# Side-chain chemistry of a minibinder against recombination endonuclease VII

This site on recombination endonuclease VII mixes nonpolar side chains with many charged ones, and much of it lies in loops. A binder must cover the nonpolar patches without stripping water from charges it cannot pair. The starting design is a helical minibinder of 92 residues. Nothing here has been tested at the bench: all structures and all effects on binding are computational predictions.

Target sequence: MLLKNISKRLIVVEDKKIIPGYFAEVSDTYAAHPVVIDMIANKELEKVENCKDAATISEETGNGQGSEEVDFKDMKVSELETYASEHGIDLTGAKTKEEKIALIKANESN

Starting binder: SSSDRKALLKIAFAFYQVVQEGTIVSILKFAKAVKKYPKQFDEFLKQLKDMNLDYLKDALAALEKNEARLRKLLGDNYDKLKAAVEKAIAAQ

Here is the predicted structure of the unmutated complex.
């Protein structure tokens, strides 16, 4: 069964993350779950017969896919400072990029 | 085809995260994906017309809010992306 995400939010079905406007192929067994039936009834998912581009069919998240990773060491100092500001991390006393990364990582451990 | 699908999904998911979160990390992930997969970025722009109108409005707001950072990281691709979102909204 092919389902389209017609909502504005991320939908997760059968371990597939479906962004708005994208599709997932789900088993008929899983499509019978009350949650999926409710999402179709609430016009968050739409049953479709086909899609124009197989590249828009979502994959299981736990199978070697996902967003790009961003390593702190690949970030510019200004970007690390923005990250710290967004997370309430005080970088006072850190003079080098490596010292700033160490403070950020220490804060994440807690 | 499988690698093309993975690349398109990475761009689309990274853009969704910019729209929802708007954090420096979400913006960096998106810019990295666009730079790495320019062909799939162009394909992603064509798909915007098929997306939910409220999502497209949120996307336009996120692009305007983060214009300075996105323009610096994306270069000319920022204007392409914003124009594509505006066109997709107008087509509704």
């Amino acid at each position: 069964m092919l389902l389209k995400n017609i909502s504005k939010r991320l939908i997760v079905v059968e371990d597939k993350k479906i962004i708005p406007g994208y599709f997932a192929e789900v088993s008929d067994t899983y499509a019978a779950h009350p949650v999926v039936i409710d999402m179709i009834a609430n016009k968050e998912l739409e049953k479709v017969e086909n899609c124009k581009d197989a590249a828009t069919i979502s994959e299981e998240t736990g199978n070697g896919q996902g967003s790009e990773e961003v390593d702190f060491k690949d970030m510019k100092v200004s970007e690390l400072e923005t990250y710290a500001s967004e997370h309430g991390i005080d970088l006072t006393g850190a003079k080098t990029k490596e010292e700033k990364i160490a403070l950020i990582k220490a804060n994440e451990s807690n | 085809s499988s690698s093309d699908r993975k690349a398109l999904l990475k761009i689309a998911f990274a853009f969704y995260q910019v729209v929802q979160e708007g954090t420096i990390v979400s913006i960096l992930k998106f810019a990295k994906a666009v730079k790495k997969y320019p062909k799939q970025f162009d394909e992603f722009l064509k798909q915007l017309k098929d997306m939910n109108l409220d999502y497209l409005k949120d996307a336009l707001a996120a692009l305007e809010k983060n214009e300075a950072r996105l323009r610096k990281l994306l270069g000319d691709n920022y204007d392409k992306l914003k124009a594509a979102v505006e066109k997709a909204i107008a087509a509704q």

Each trial mutates the incumbent, the best design up to that point. Mutations always refer to the binder, and target residues are identified as such.

## Helix 1 and its neighbouring target residues

Trial 1 introduces p.Phe13Tyr, where the phenylalanine rests against target Leu10 and Lys17. The modelled interface improves, and the mutation is kept. Tyrosine touches the same residues, so the contacts do not explain the gain, although a hydroxyl may suit partly exposed surroundings.

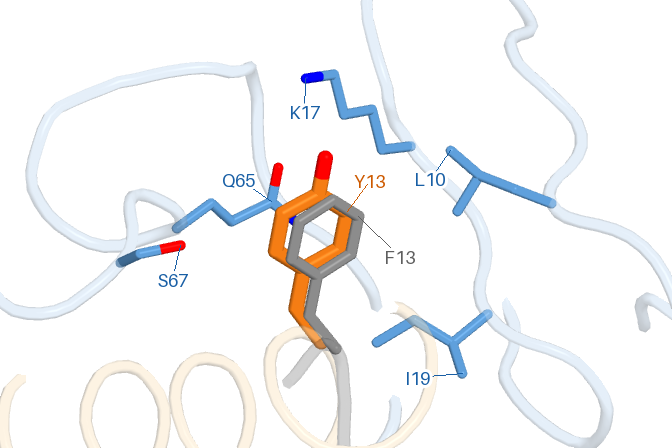
The p.Phe13Tyr site, with the old side chain in gray, the new one in orange, and target residues including Leu10, Lys17 and Ile19 in blue. Each close-up shows one of several predicted models, with close polar atoms joined by dashes; some don't hold up in repeat predictions, and the text doesn't count them.

Trial 2 makes p.Lys6Arg at a lysine that only grazes target Glu59 and Gly64. The variant scores about level with the incumbent and is not adopted. Arginine forms a salt bridge with target Glu59, but the cost of desolvating the pair may cancel its attraction.

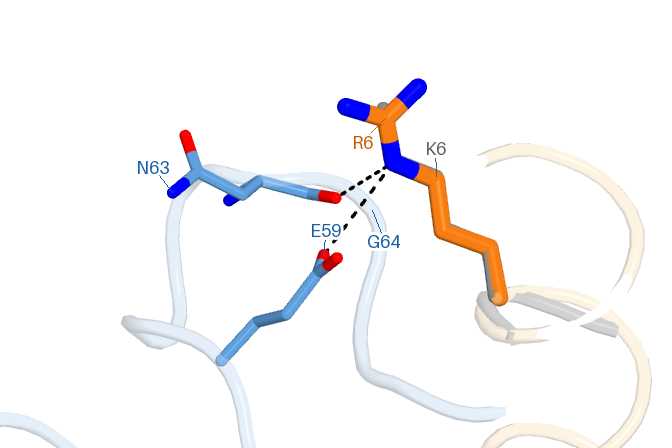
The p.Lys6Arg site with target Glu59, Asn63 and Gly64.

## Helix 2 along the acidic loop

In trial 3, p.Lys29Ala shortens a side chain lying against target Ser67 and Val70. Predicted binding is essentially unchanged, and the incumbent stays. Alanine makes only glancing contact with target Ser67, Glu68 and Val70, suggesting that the lysine's packing contributes little.

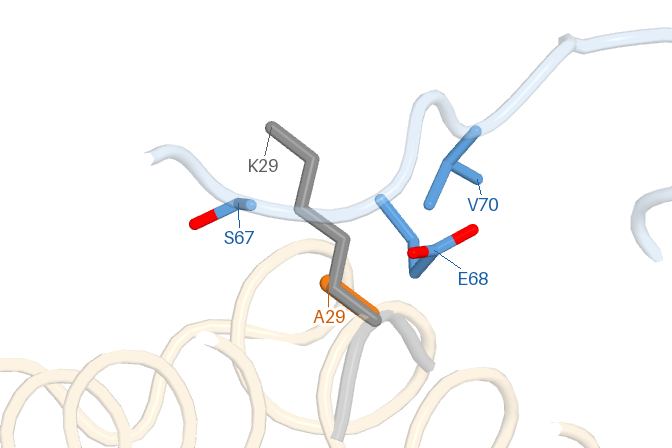
The p.Lys29Ala site with target Ser67, Glu68 and Val70.

Trial 4 combines p.Leu28Phe and p.Lys32Arg. The leucine sits among target Val70, Met75 and Glu79, while the lysine lies along target Glu68 and hydrogen-bonds to the backbone of target Glu69. The pair is predicted to destabilize the complex and is dropped. Phenylalanine retains only target Met75, and arginine scarcely reaches target Glu68. Binder Lys10 also loses its salt bridge to target Glu68, and binder Ile24 its backbone hydrogen bond to target Glu86. Either bulkier residue could be unseating helix 2.

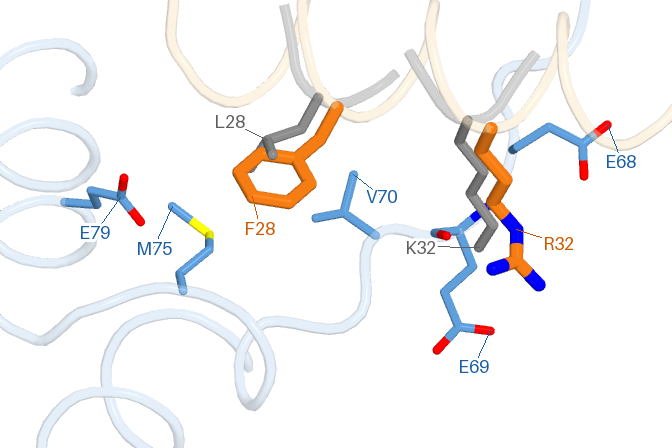
The p.Leu28Phe and p.Lys32Arg sites with target Glu68, Glu69, Val70, Met75 and Glu79.

## The approach to helix 4

Trial 5 places p.Asn52Pro in a binder loop, where asparagine hydrogen-bonds to the backbone of target Ile6 and contacts target Ser7 and Lys8. This design is predicted to bind more tightly and becomes the incumbent. Proline nestles against target Ile6, Ser7 and Pro20, while binder Arg5 and Gln20 gain hydrogen bonds to the target backbone at Ile57 and Lys8, respectively. Nonpolar contact and a stiffer loop plausibly outweigh the lost bond.

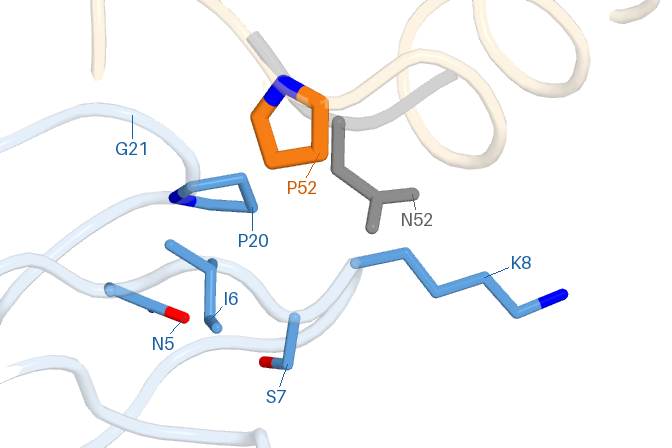
The p.Asn52Pro site with target Ile6, Ser7, Lys8 and Pro20.

Trial 6 pairs p.Ala33Arg, at a helix 2 alanine just within reach of target Glu68, with p.Tyr55Ser, at a helix 4 tyrosine covering target Lys8 and Pro20. The variant scores far below the incumbent and is discarded. The model cannot place the binder reliably, so new contacts cannot be assigned. Loss of the aromatic ring is a plausible cause, but the arginine may also contribute.

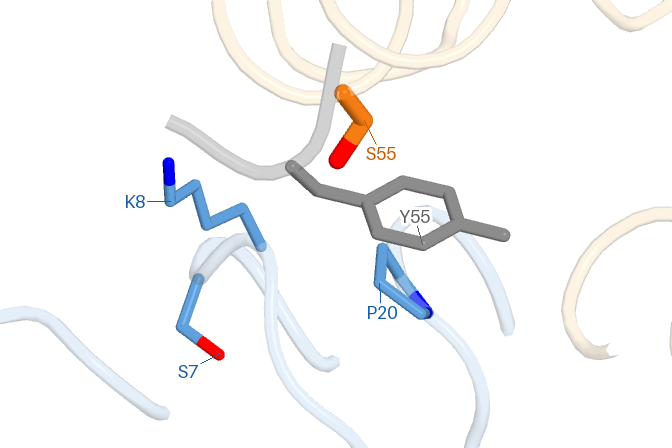
The p.Tyr55Ser site with target Ser7, Lys8 and Pro20.

## The nonpolar faces of helices 1 and 2

In trial 7, p.Leu9Val and p.Ala12Ile alter helix 1 residues that both contact target Tyr22. The modelled interaction gets weaker, and neither is kept. Isoleucine reaches target Ile19 as well as Tyr22, but valine leaves that ring and merely brushes target Ile57 and Thr61. Despite some new packing elsewhere, binder Arg5 loses target Ala55 and Ile57. Moving bulk along the helix may disturb how it lies.

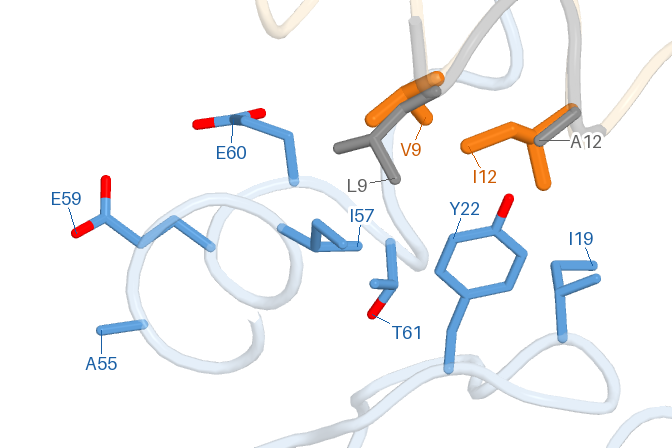
The p.Leu9Val and p.Ala12Ile sites with target Ile19, Tyr22, Ile57 and Thr61.

Trial 8 applies p.Thr23Asn and p.Leu28His. The loop threonine touches target Glu86, and the leucine meets target Val70, Met75 and Glu79. The modelled interface deteriorates, leaving the incumbent in place. Histidine keeps target Met75 and hydrogen-bonds to target Glu79 but gives up target Val70, while both the asparagine and binder Ile24 disengage from target Glu86. The new hydrogen bond apparently cannot offset these losses.

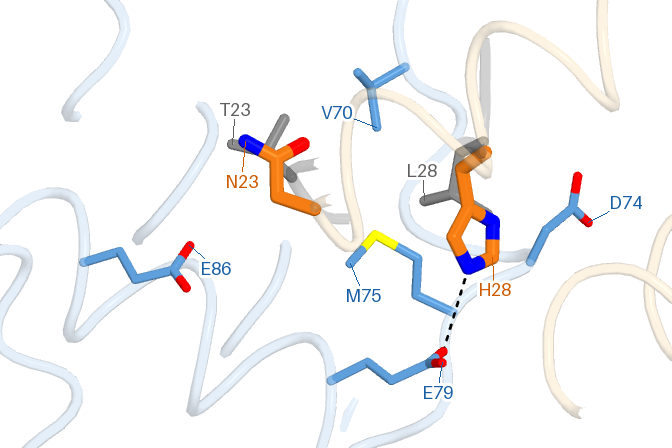
The p.Thr23Asn and p.Leu28His sites with target Val70, Met75, Glu79 and Glu86.

## Helices 2 to 4 and the surrounding charges

Trial 9 brings p.Asp54Asn and p.Leu73Lys to helix 4. The aspartate lies against target Lys8, and the leucine has marginal contact with target Glu79. Together the mutations are predicted to stabilize the complex, and both carry forward. Asparagine preserves the contact with target Lys8, though binder Gln20 loses its hydrogen bond there. The new lysine forms a salt bridge with target Glu79 while also approaching the positive target Lys76. That bridge may explain the gain, but neither mutation is tested alone.

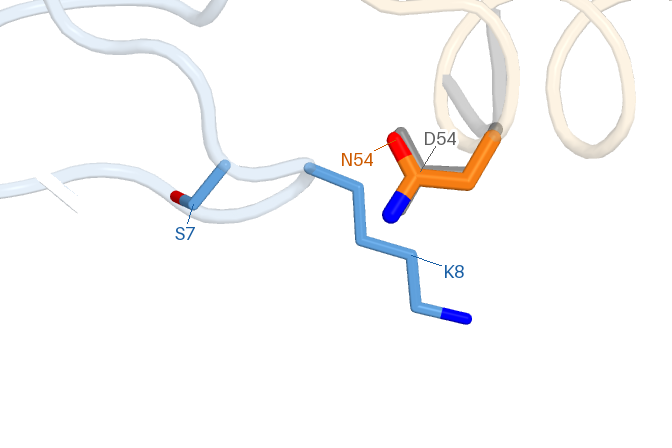
The p.Asp54Asn site with target Ser7 and Lys8.

Trial 10 couples p.Leu28Phe, at the leucine touching target Val70, Met75 and Glu79, with p.Lys49Phe, at a helix 3 lysine near the similarly charged target Lys52. The variant is predicted to bind more weakly and is set aside. Binder Phe49 finds no lasting partner, and binder Phe28 moves onto target Asp74 and Met75. As in trial 4, the ring abandons target Val70 and Glu79, which suggests a poorer fit than leucine offers.

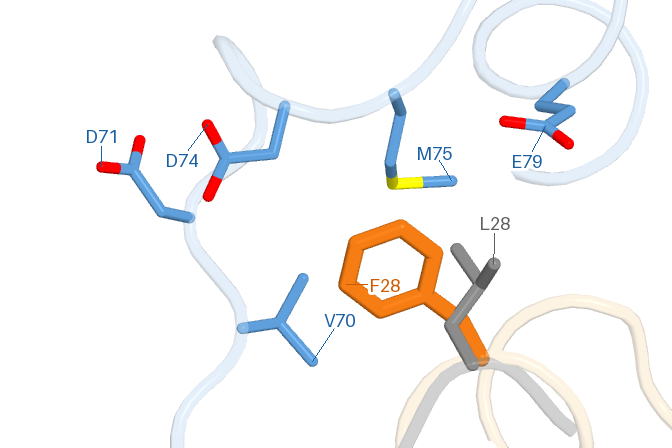
The p.Leu28Phe site with target Val70, Asp74, Met75 and Glu79.

## Along the length of helix 1

Trial 11 tests p.Lys6Arg in the current incumbent, whose lysine skims target Glu59, Asn63 and Gly64. The modelled interaction holds about steady, so lysine remains. Arginine forms a salt bridge with target Glu59 and a hydrogen bond to the backbone of target Asn63. Polar bonds to this possibly mobile loop seem to bring little net benefit.

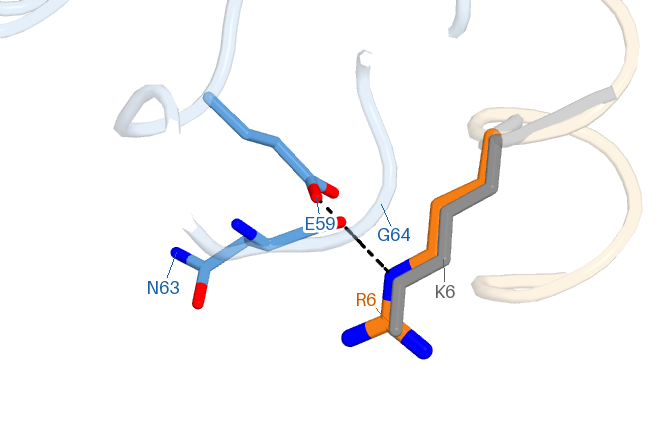
The p.Lys6Arg site beside target Glu59, Asn63 and Gly64.

In trial 12, p.Tyr16Pro replaces a residue that contacts target Arg9, Leu10, Ile19 and Pro20 and hydrogen-bonds to the backbone of target Leu10. The modelled interface deteriorates sharply, and the mutation is rejected. Proline has only faint contact with target Ile19 and Pro20, and binder Arg5 and Leu8 lose target Ala55. Besides removing the ring, proline probably distorts the helix because it lacks a backbone amide hydrogen.

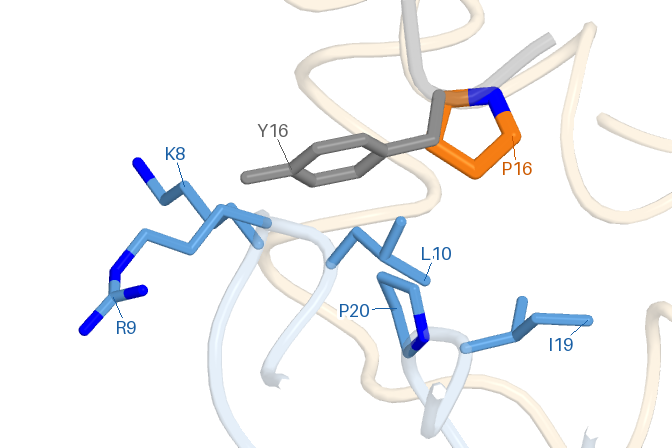
The p.Tyr16Pro site with target Arg9, Leu10, Ile19 and Pro20.

Trial 13 joins p.Leu8Ala, at a leucine touching target Ala55, to p.Tyr16Phe, at the same tyrosine with its ring contacts and bond to target Leu10. The design scores above the incumbent and replaces it. Alanine hardly reaches target Ala55, while phenylalanine keeps target Arg9, Leu10, Ile19 and Pro20 without the hydrogen bond. Taken with trial 12, this suggests that the ring matters and its hydroxyl is dispensable, although the gain could come from either mutation.

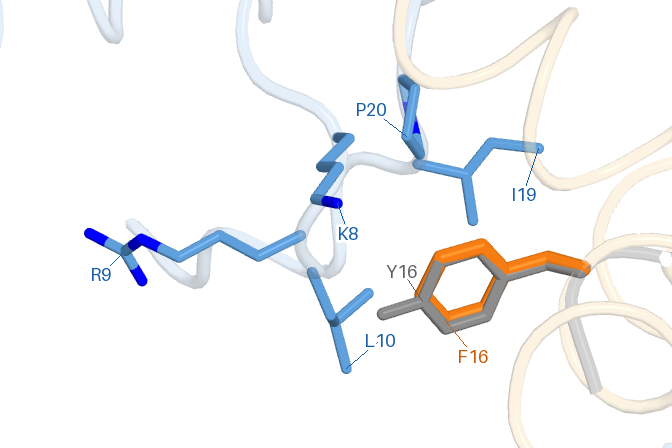
The p.Tyr16Phe site with target Arg9, Leu10, Ile19 and Pro20.

## Across helices 1, 2 and 4

Trial 14 makes p.Arg5Ile and p.Ile24Val. The arginine forms a salt bridge with target Glu59. The isoleucine contacts target Glu79, Thr82, Tyr83 and Glu86, hydrogen-bonding to the last through its own backbone. Weaker binding is predicted, and the incumbent stands. Valine preserves the isoleucine's contacts, whereas binder Ile5 trades the salt bridge for contact with target Ala55. The lost charge pair may be responsible, though valine also offers less surface to bury.

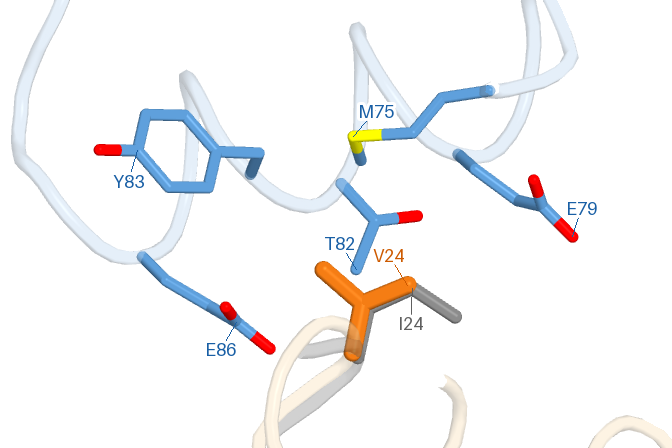
The p.Ile24Val site with target Glu79, Thr82, Tyr83 and Glu86.

Trial 15 introduces p.Ala12Ile, at the alanine against target Tyr22, and p.Lys32Asn, at the lysine that touches target Glu68 and bonds to the backbone of target Glu69. The modelled interaction gets much weaker, and both are dropped. Asparagine stays against target Glu68 but loses the hydrogen bond, probably for lack of reach. Isoleucine adds target Ile19 while binder Leu9 loses target Tyr22. As in trial 7, bulk at binder position 12 may displace its neighbour.

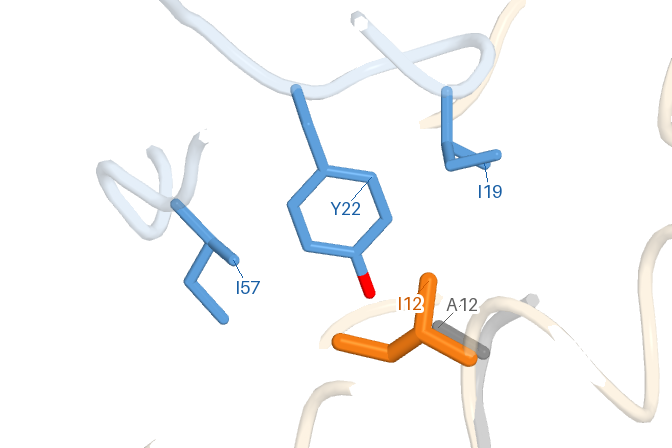
The p.Ala12Ile site with target Ile19, Tyr22 and Ile57.

Trial 16 combines p.Lys6Gln, at a lysine now resting on target Gly64, with p.Tyr55Leu, at the ring covering target Lys8 and Pro20. The pair is predicted to destabilize the complex severely and is not retained. Glutamine has no consistent partner, and leucine only grazes target Pro20. The binder shifts, separating its Ala12 from target Tyr22, its Pro52 from target Ile6 and its Asp58 from target Lys8. Together with trial 6, this points to a need for the broad ring at binder position 55, though neither trial isolates it.

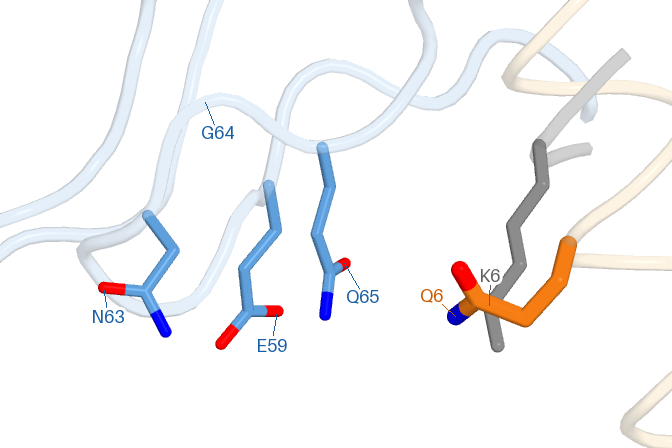
The p.Lys6Gln site with target Glu59, Asn63, Gly64 and Gln65.

## The interface as a whole

The best design is that of trial 13, carrying p.Leu8Ala, p.Phe13Tyr, p.Tyr16Phe, p.Asn52Pro, p.Asp54Asn and p.Leu73Lys. It scores far above the starting design, and its interface is predicted with confidence.

Final binder: SSSDRKAALKIAYAFFQVVQEGTIVSILKFAKAVKKYPKQFDEFLKQLKDMPLNYLKDALAALEKNEARLRKKLGDNYDKLKAAVEKAIAAQ

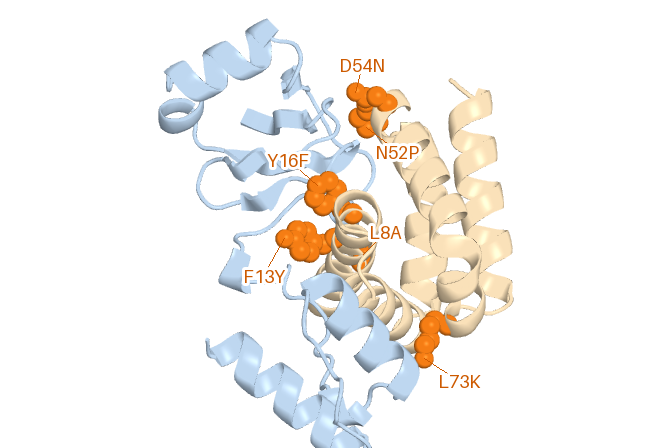
The final complex, with the target in pale blue, the binder in pale orange, and side chains that differ from the start as orange spheres.

The predictions favor a binder that surrounds target Pro20 and its neighbours with rings: phenylalanine at binder position 16, proline at 52 and tyrosine at 55, with tyrosine at 13 beside target Ile19. Against target Tyr22, they favor binder Leu9 next to a small Ala12. On helix 2, the aliphatic Ile24 and Leu28 suit the surface formed by target Val70, Met75, Glu79 and Tyr83.

Around these patches, the favored design sets binder Arg5 against target Glu59, binder Lys10, Lys32 and Lys36 against target Glu68, binder Lys73 against target Glu79, and binder Asp58 against target Lys8. Extra polar bonds at binder position 6 and a long side chain at 29 make little predicted difference.

The clearest thing to avoid is proline at binder position 16. With less certainty, because the mutations come in pairs, the predictions also disfavor replacing binder Tyr55 with a smaller residue, enlarging Ala12, putting an aromatic ring at 28, or giving up Arg5 or Lys32.